# Fitting a nanobody to an OsmC-like protein, one substitution at a time

The target is an OsmC-like protein from bacteria.

Target sequence: MPAIFGEVVSSVADIVSVMKKHGDAVRGTYRARYHFDTESSGYYTTPILERPASMQANEPGVVYPWEQIFTAAAVCAGSDYPMLAAHEGIDLQSIDFVVEGVFDPRGEFDEMDGLEAPVDARHCFLSLHLCATLRSSASLVALEKLHERAIAYNMVLGALRGIPMTSELVVSLGMKDGSTLRDPSPLDRPWTRRASLPQM

Starting nanobody, numbered sequentially along the chain: EVQLVESGGGVVQPGGSLRLSCVASRIISSINIMAWYRQTPGNQRDWLATILQAGNTDYADSVKGRFTVSRDNAKNTVYLQMNSLRPEDTALYYCRDLFTGYWGQGTLVTVSS

Predicted structure:
């Protein structure tokens, strides 16, 4: 075997050894965020980076394929909220839309060197959580309908429907204390609703 | 190419300390399993320490108690604090993303009297 191939074999053995030793502790998270408000045209971020809604494809460095997939989900589904709100006449002042995935790398190395990945890790992504944080003067019923419509009809989320999904709607109610544009404090919790999405 | 950049190497006296850094460019929030290795001339790279995204760590017996791996996920950075350095710690030190297999370029540590 050439020297480069021997290095590849050693690399697989190394990662499998760590995964066997640490089990579920090898799981991690991956997040992507889309933001829009009435003073911006929208942008997306990760915990480390902020970018305009248009992706900067020629920047130095490598973007992981899963980073690209979750960024696409965040931007595509997140941008549906202002579009649908405008169509429905809903006053959507801002949205933060976060896609958070839990992944387990053992799925990619299953059955290598005696590694047995959990069944739910077979495709590496165990779950997606979708959190839409809206600021609006519209009713909670209208905003719940907006949220369900945006998520149910999104093509990128549809393509990912093999992964168990949950959603969370968080609403900053501008009328509760007479302040329509002030973000609530952490102690004045916004209204929230959490749901599981049908898995396909 | 993926940019894992090690820094902090240098020349130090026996018993001294160094702190190595490994910055992962363009990794969003998910440097997951990172490890430190070292290599002396003519030898394979020796594993030293591993750190998971959750903060769990593991160490080779040769460095346990003297080296500490840590991470700052907000800065996408992993550190190796090396204390009580010995001449046999002289090596080229690498960080590695175990999931992707990528290596950094290495940073040289020389421990000499």
């Amino acid at each position: 075997m050439p020297a480069i191939f021997g290095e590849v074999v050693s690399s697989v053995a190394d990662i499998v050894s760590v995964m066997k030793k640490h089990g579920d502790a090898v799981r991690g998270t991956y997040r992507a965020r889309y933001h829009f408000d009435t003073e911006s045209s929208g942008y997306y971020t990760t915990p480390i980076l902020e970018r305009p809604a248009s992706m900067q494809a020629n920047e130095p460095g490598v973007v992981y394929p899963w980073e690209q997939i979750f960024t696409a989900a965040a931007v595509c589904a997140g941008s549906d909220y202002p579009m649908l709100a405008a169509h429905e006449g809903i006053d959507l002042q801002s949205i933060d839309f976060v896609v958070e995935g839990v992944f387990d790398p053992r799925g990619e190395f299953d059955e290598m060197d005696g590694l047995e990945a959990p069944v739910d890790a077979r495709h590496c992504f165990l779950s997606l959580h979708l959190c839409a944080t809206l600021r609006s003067s519209a009713s909670l019923v209208a905003l719940e309908k907006l949220h369900e419509r945006a998520i149910a009809y999104n093509m990128v989320l549809g393509a990912l429907r093999g992964i168990p999904m949950t959603s969370e709607l968080v609403v900053s109610l501008g009328m509760k204390d007479g302040s329509t544009l002030r973000d609530p404090s952490p102690l004045d919790r916004p209204w929230t609703r959490r749901a599981s999405l049908p898995q396909m | 190419e993926v940019q894992l950049v090690e820094s902090g190497g240098g020349v130090v006296q026996p018993g001294g300390s160094l702190r190595l850094s490994c910055v992962a460019s363009r990794i969003i929030s998910s440097i997951n399993i990172m490890a430190w290795y070292r290599q002396t001339p003519g030898n394979q790279r020796d594993w030293l320490a591993t750190i998971l995204q959750a903060g769990n760590t593991d160490y080779a017996d040769s460095v346990k108690g003297r080296f500490t791996v840590s991470r700052d996920n907000a800065k996408n950075t992993v550190y190796l604090q090396m204390n009580s350095l010995r001449p046999e710690d002289t090596a080229l030190y690498y960080c590695r993303d175990l999931f992707t297999g990528y290596w950094g370029q290495g940073t040289l540590v020389t421990v000499s009297s």

Every structure and every effect on binding described here was computed by a structure prediction model that scores the interface; nothing was measured in a laboratory.

1. The first variant carried two substitutions in CDR1, the nanobody's first binding loop: N to Y at position 32 and I to L at position 33. Set against the reference, here the starting design, it was predicted to be a stronger binder of the target. The original N32 used its side chain to hydrogen-bond the backbone of target V26, and it packed against F103. Y32 kept both contacts and added packing on the target's Y64, W66 and P105, plus a hydrogen bond from its own backbone to Y64. L33 touched only V18, where I33 had also reached I15 and V26. The broad aromatic ring of Y32 probably suits this ring-rich pocket, though the two changes were not separated. This variant became the new reference.

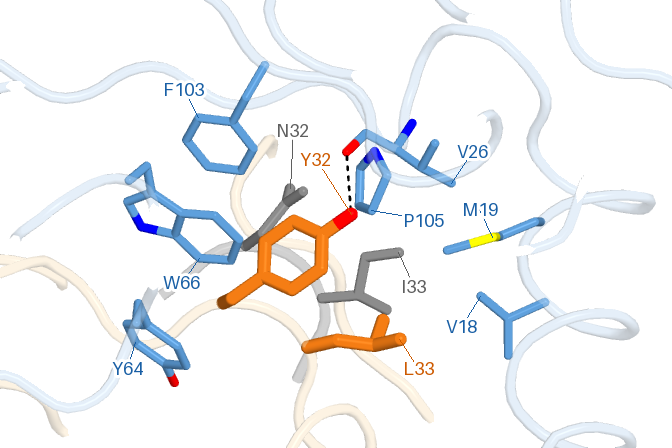
Close-up of N32Y and I33L with target residues V18, M19, V26, Y64, W66, F103 and P105; the old side chains are gray, the new ones orange and the target's residues blue. These views use one predicted model apiece and draw its polar contacts as dashes; some don't hold up in repeat predictions, and the text doesn't count them.

2. Next came I to L at position 31, also in CDR1. The predicted binding verdict was unfavorable. Both side chains only brushed the target's Y64, and they are similar in size and greasiness, so the direct contact does not explain the loss. Nearby, binder V2 lost its packing on V63 and I28 its packing on E67, while a hydrogen bond to E67 passed from the backbone of S29 to S30. The reference kept I31.

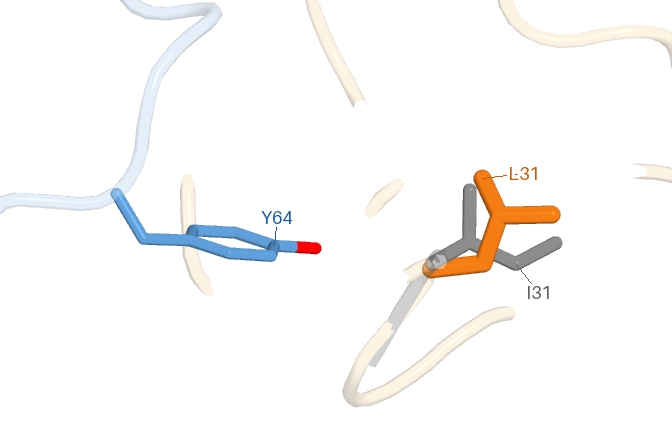
Close-up of I31L with target residue Y64.

3. The third variant changed L to I at position 52, in CDR2, the second binding loop. This substitution probably makes no difference to binding, according to the model. L52 sat against the target's H22, A25 and V26, and I52 packed on the same three residues. The likely reason is simple: both side chains are greasy and equal in bulk. Binder R26 also picked up contacts with Y64, without a visible benefit. The reference stayed as it was, with L52.

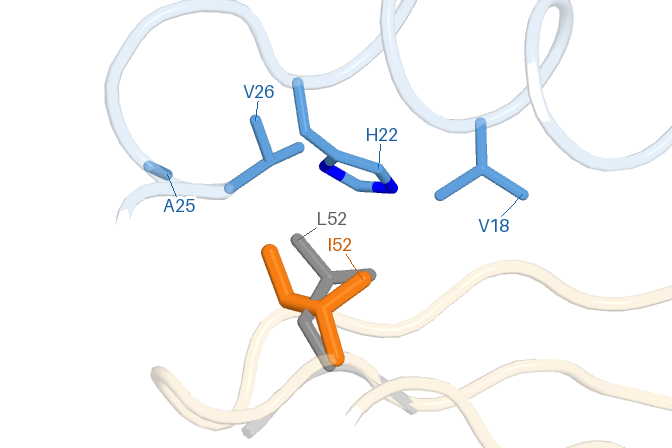
Close-up of L52I with target residues V18, H22, A25 and V26.

4. Two neighbors in CDR3, the third binding loop, changed together: T to R at position 100 and G to M at position 101. The modelled effect was favorable for binding. In the reference, T100 packed on the target's Y64, and both T100 and G101 made backbone hydrogen bonds to S10. R100 instead sent its side chain to the backbones of G61 and V62, hydrogen-bonded Y64 and formed a salt bridge with E67. M101 packed on V8 and S11. The binder also shifted on the target, and R96 gained a salt bridge with D14. A positive charge facing the negative E67 is a plausible source of the gain, but the pair was tested together, so the credit is shared. This variant became the reference.

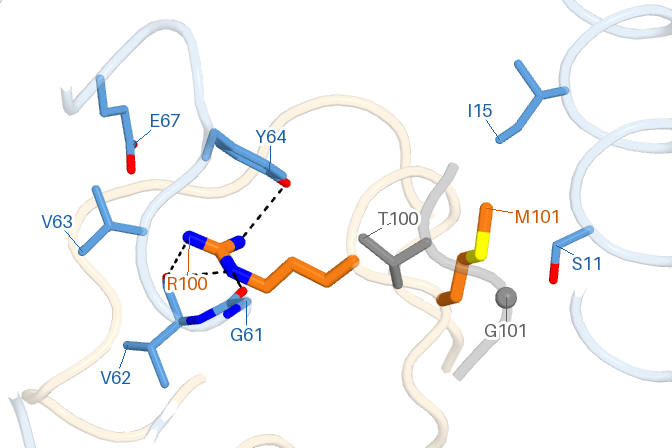
Close-up of T100R and G101M with target residues S11, I15, G61, V62, V63, Y64 and E67.

5. The fifth variant returned to CDR2, with T to L at position 50 and T to E at position 57. Comparing it with the reference, the model gave the advantage to the reference. L50 packed on the target's V18 just as T50 had, and E57 grazed H22 just as T57 had. The differences lay elsewhere: Y32 lost its backbone hydrogen bond to Y64 and its packing on W66, and R96 lost a salt bridge with E7. Those losses may account for the result, but the edited positions themselves offer no explanation. Neither substitution was kept.

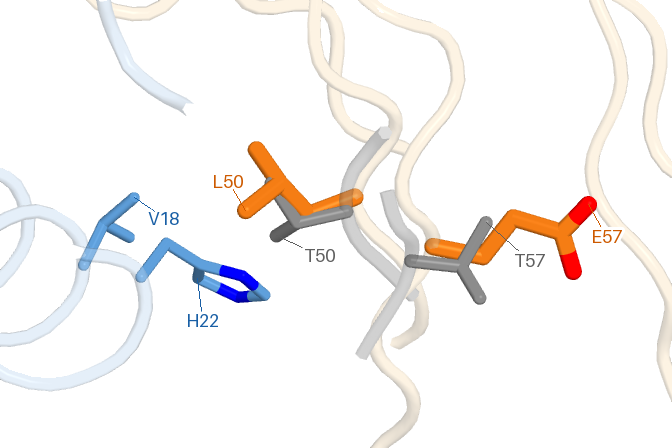
Close-up of T50L and T57E with target residues V18 and H22.

6. Here I became E at position 27 in CDR1, and D became V at position 97 in CDR3. The pair was predicted to be unfavorable for binding, by a large margin. I27 had rested lightly near the target's P52, M55 and V62; E27 kept no steady contact. D97 had both hydrogen-bonded and packed on Y64, and V97 kept only the packing. The whole binder moved, and S29 and S30 lost their hydrogen bonds to E67. A charged side chain is a poor match for a mostly greasy patch, and valine's side chain cannot hydrogen-bond, so either change could have contributed. The reference was unchanged.

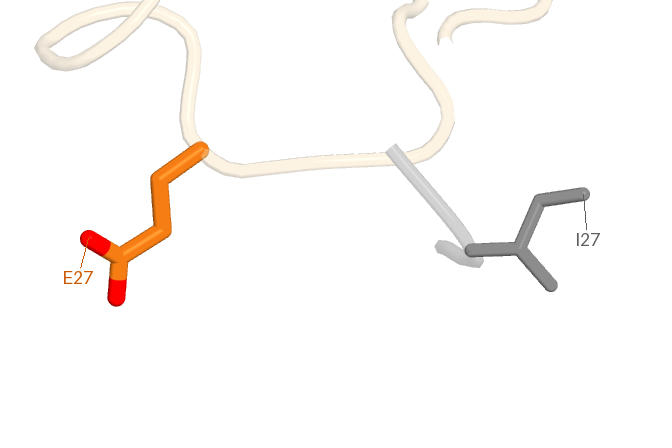
Close-up of I27E, with the old binder laid onto the new pose and no target residue close enough to be drawn.

7. This variant combined N to A at position 56 in CDR2 with F to M at position 99 in CDR3. It was expected to be an equivalent binder of the target. N56 had only brushed A25, and A56 touched nothing steadily. F99 packed on the target's I15, Y64, W66, P105 and F109; M99 kept all of these but Y64. Methionine is also large and greasy, which probably let it fill much the same space. With no gain predicted, N56 and F99 stayed in the reference.

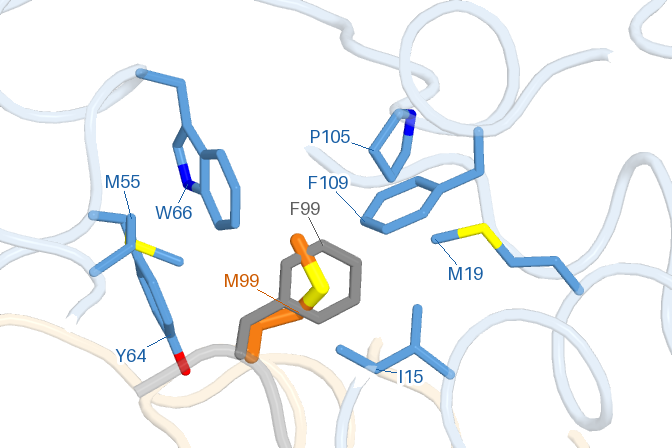
Close-up of F99M with target residues I15, M19, M55, Y64, W66, P105 and F109.

8. Two adjacent CDR1 serines were replaced, S to I at position 29 and S to E at position 30. The computed verdict was strongly unfavorable. Both serines had hydrogen-bonded the target's E67, and S30 had also packed on Y30. I29 merely grazed R51, and E30 made only slight contact with Y30 and E67. R100 also lost its hold on G61, and R96 its salt bridge with D14. Isoleucine's side chain cannot replace a hydrogen bond, and a glutamate near E67 sets two negative charges against each other, so both changes look unhelpful here. The serines stayed.

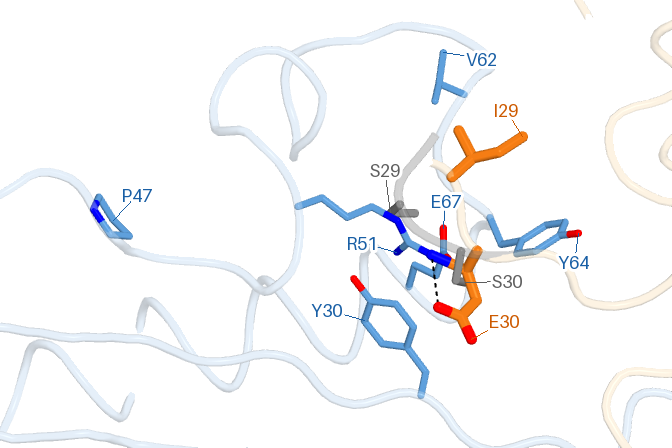
Close-up of S29I and S30E with target residues Y30, P47, R51, V62, Y64 and E67.

9. A single substitution followed, R to D at position 100 in CDR3. It probably impairs binding, and the predicted drop was large. R100's bonds to the backbones of G61 and V62, its hydrogen bond to Y64 and its salt bridge with E67 all vanished, and D100 had no steady contact with the target. The likely reason is charge: aspartate is negative, like E67. Since nothing else was edited, this result points directly at position 100. R100 remained in the reference.

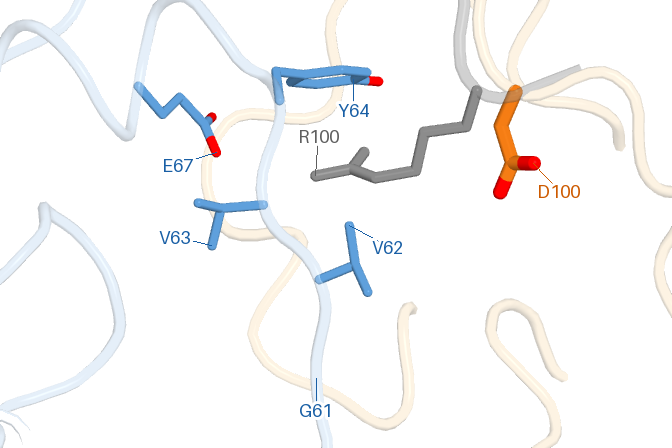
Close-up of R100D with target residues G61, V62, V63, Y64 and E67.

10. Position 27 in CDR1 was edited again, this time alone, from I to W. The model's verdict was favorable. Where I27 had only brushed P52, M55 and V62, W27 packed firmly on the target's I48, R51, P52 and M55. S29 also gained a hydrogen bond to Y30. Tryptophan's large aromatic surface probably covers this patch better than isoleucine could. W27 was carried forward into a new reference.

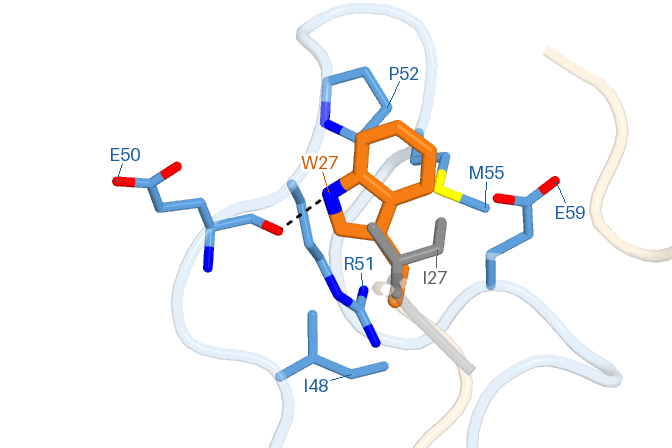
Close-up of I27W with target residues I48, E50, R51, P52, M55 and E59.

11. Position 100 then went from R to M. Against the reference, this variant was predicted to be a much weaker binder of the target. M100 still packed on Y64, but the contacts with G61 and V62, the hydrogen bonds and the salt bridge with E67 were gone. Methionine is long enough to reach out but carries no charge, which suggests that length alone does not do arginine's job. W27 gained packing on G61, yet S30 lost its contacts with Y30 and E67. R100 was retained.

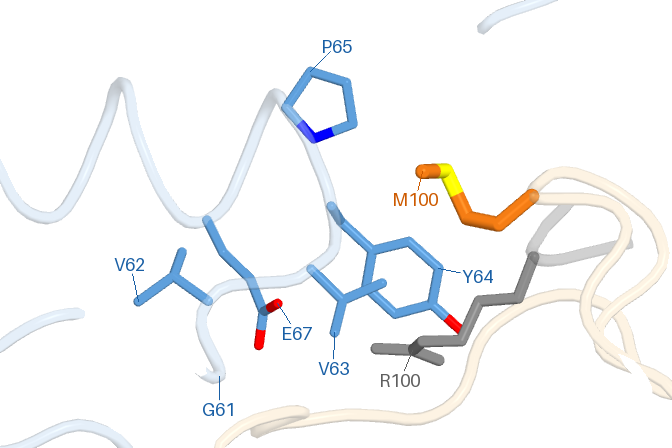
Close-up of R100M with target residues G61, V62, V63, Y64, P65 and E67.

12. The next pair was W to L at position 27 in CDR1 and Q to Y at position 53 in CDR2. In the model's comparison, the advantage went to the reference. W27's packing on I48, R51, P52 and M55 gave way to a single backbone hydrogen bond from L27 to R51. Y53 still packed on the target's G28 and hydrogen-bonded T29 itself, where Q53 had bonded T29's backbone. Leucine's smaller, non-aromatic side chain may explain part of the loss, though Q53Y was not tested apart from it. Both original residues stayed.

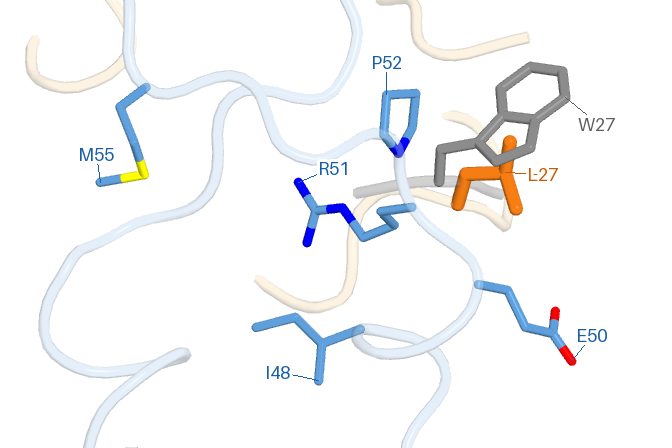
Close-up of W27L with target residues I48, E50, R51, P52 and M55.

13. Position 32 in CDR1 was now changed alone, from Y to L. The expected effect was unfavorable for binding, and large. L32 kept the backbone hydrogen bond to Y64 and some packing on Y64 and F103, but lost the side-chain hydrogen bond to V26's backbone and the packing on V26, W66 and P105. Leucine is greasy but has neither a ring nor a hydroxyl group, and the pocket seems to use both. Y32 stayed in the reference.

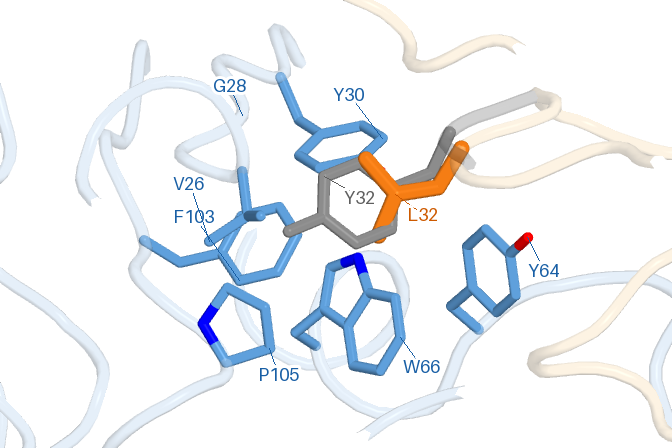
Close-up of Y32L with target residues V26, G28, Y30, Y64, W66, F103 and P105.

14. L to Q at position 52 in CDR2 came next. The predicted verdict was again unfavorable, by a wide margin. Q52 still packed on the target's H22 and V26 but lost A25, while R96 lost its salt bridge with E7 and L98 its packing on I15. Placing a polar side chain against a largely greasy surface is the probable cost, since isoleucine had been tolerated at this same position. L52 stayed.

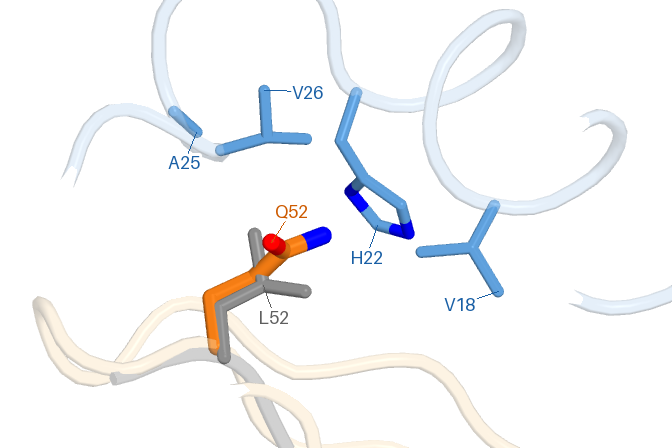
Close-up of L52Q with target residues V18, H22, A25 and V26.

15. The last variant paired D to V at position 58 in CDR2 with R to G at position 100 in CDR3. Together they probably impair binding, again severely by the model's estimate. D58 had formed a salt bridge with the target's K21; V58 only packed on K21 and H22. G100, with no side chain to offer, barely met Y64, and the binder shifted. Both edits removed a charge that faced an opposite one, so the damage cannot be assigned to either alone. The reference was left unchanged.

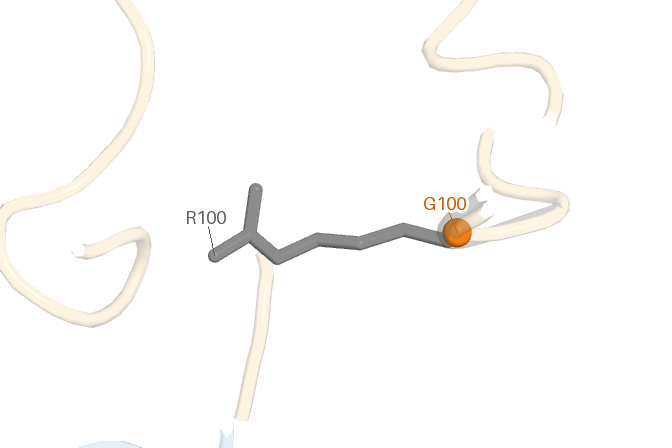
Close-up of R100G, with the old binder laid onto the new pose and no target residue close enough to be drawn.

The overall best design was therefore the variant from the tenth trial, which combines I27W, N32Y, I33L, T100R and G101M. It was predicted to bind far better than the starting nanobody.

Final design: EVQLVESGGGVVQPGGSLRLSCVASRWISSIYLMAWYRQTPGNQRDWLATILQAGNTDYADSVKGRFTVSRDNAKNTVYLQMNSLRPEDTALYYCRDLFRMYWGQGTLVTVSS

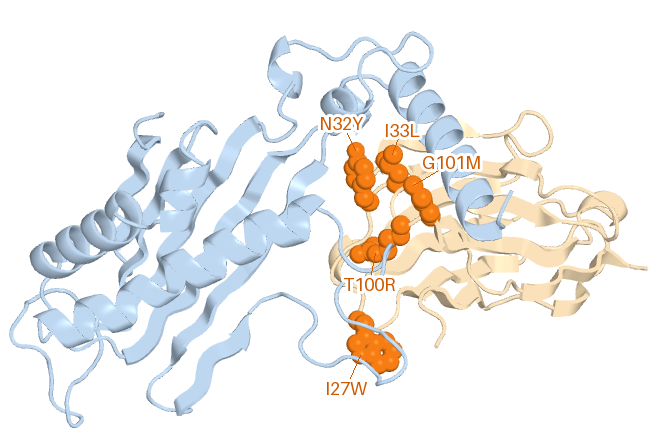
The whole final complex, with the target in pale blue, the binder in pale orange and the side chains that differ from the start shown as orange spheres.

**What this target wants from a binder**

The predictions favor a nanobody that places the right kind of side chain at a handful of positions. Position 100 wants arginine, which reaches E67, Y64 and the backbones of G61 and V62; aspartate and methionine each failed there on their own. Position 32 wants tyrosine, which packs among aromatic residues and bonds V26's backbone; leucine alone was much worse. Position 27 favors a large aromatic: tryptophan beat isoleucine, and leucine and glutamate appeared only in losing pairs.

Position 52 needs a greasy side chain against H22, A25 and V26. Leucine and isoleucine served equally, while glutamine did not. Position 99 seems to accept either phenylalanine or methionine, judging from a paired test. The serines at 29 and 30 are best left small and polar beside Y30 and E67, although they were only changed together. D58, facing K21, and D97, facing Y64, also look worth keeping, with the same caution about paired edits. R96 contacts E7, S11 and D14 but was never varied, so its importance is only suggested.

What to avoid follows from this: negative charge near E67, polar or charged side chains against the greasy patches, and the loss of arginine at 100. Some results, such as the losses with I31L and with the T50L and T57E pair, are not explained by the contacts at the edited positions, a reminder that even quiet-looking substitutions need to be checked.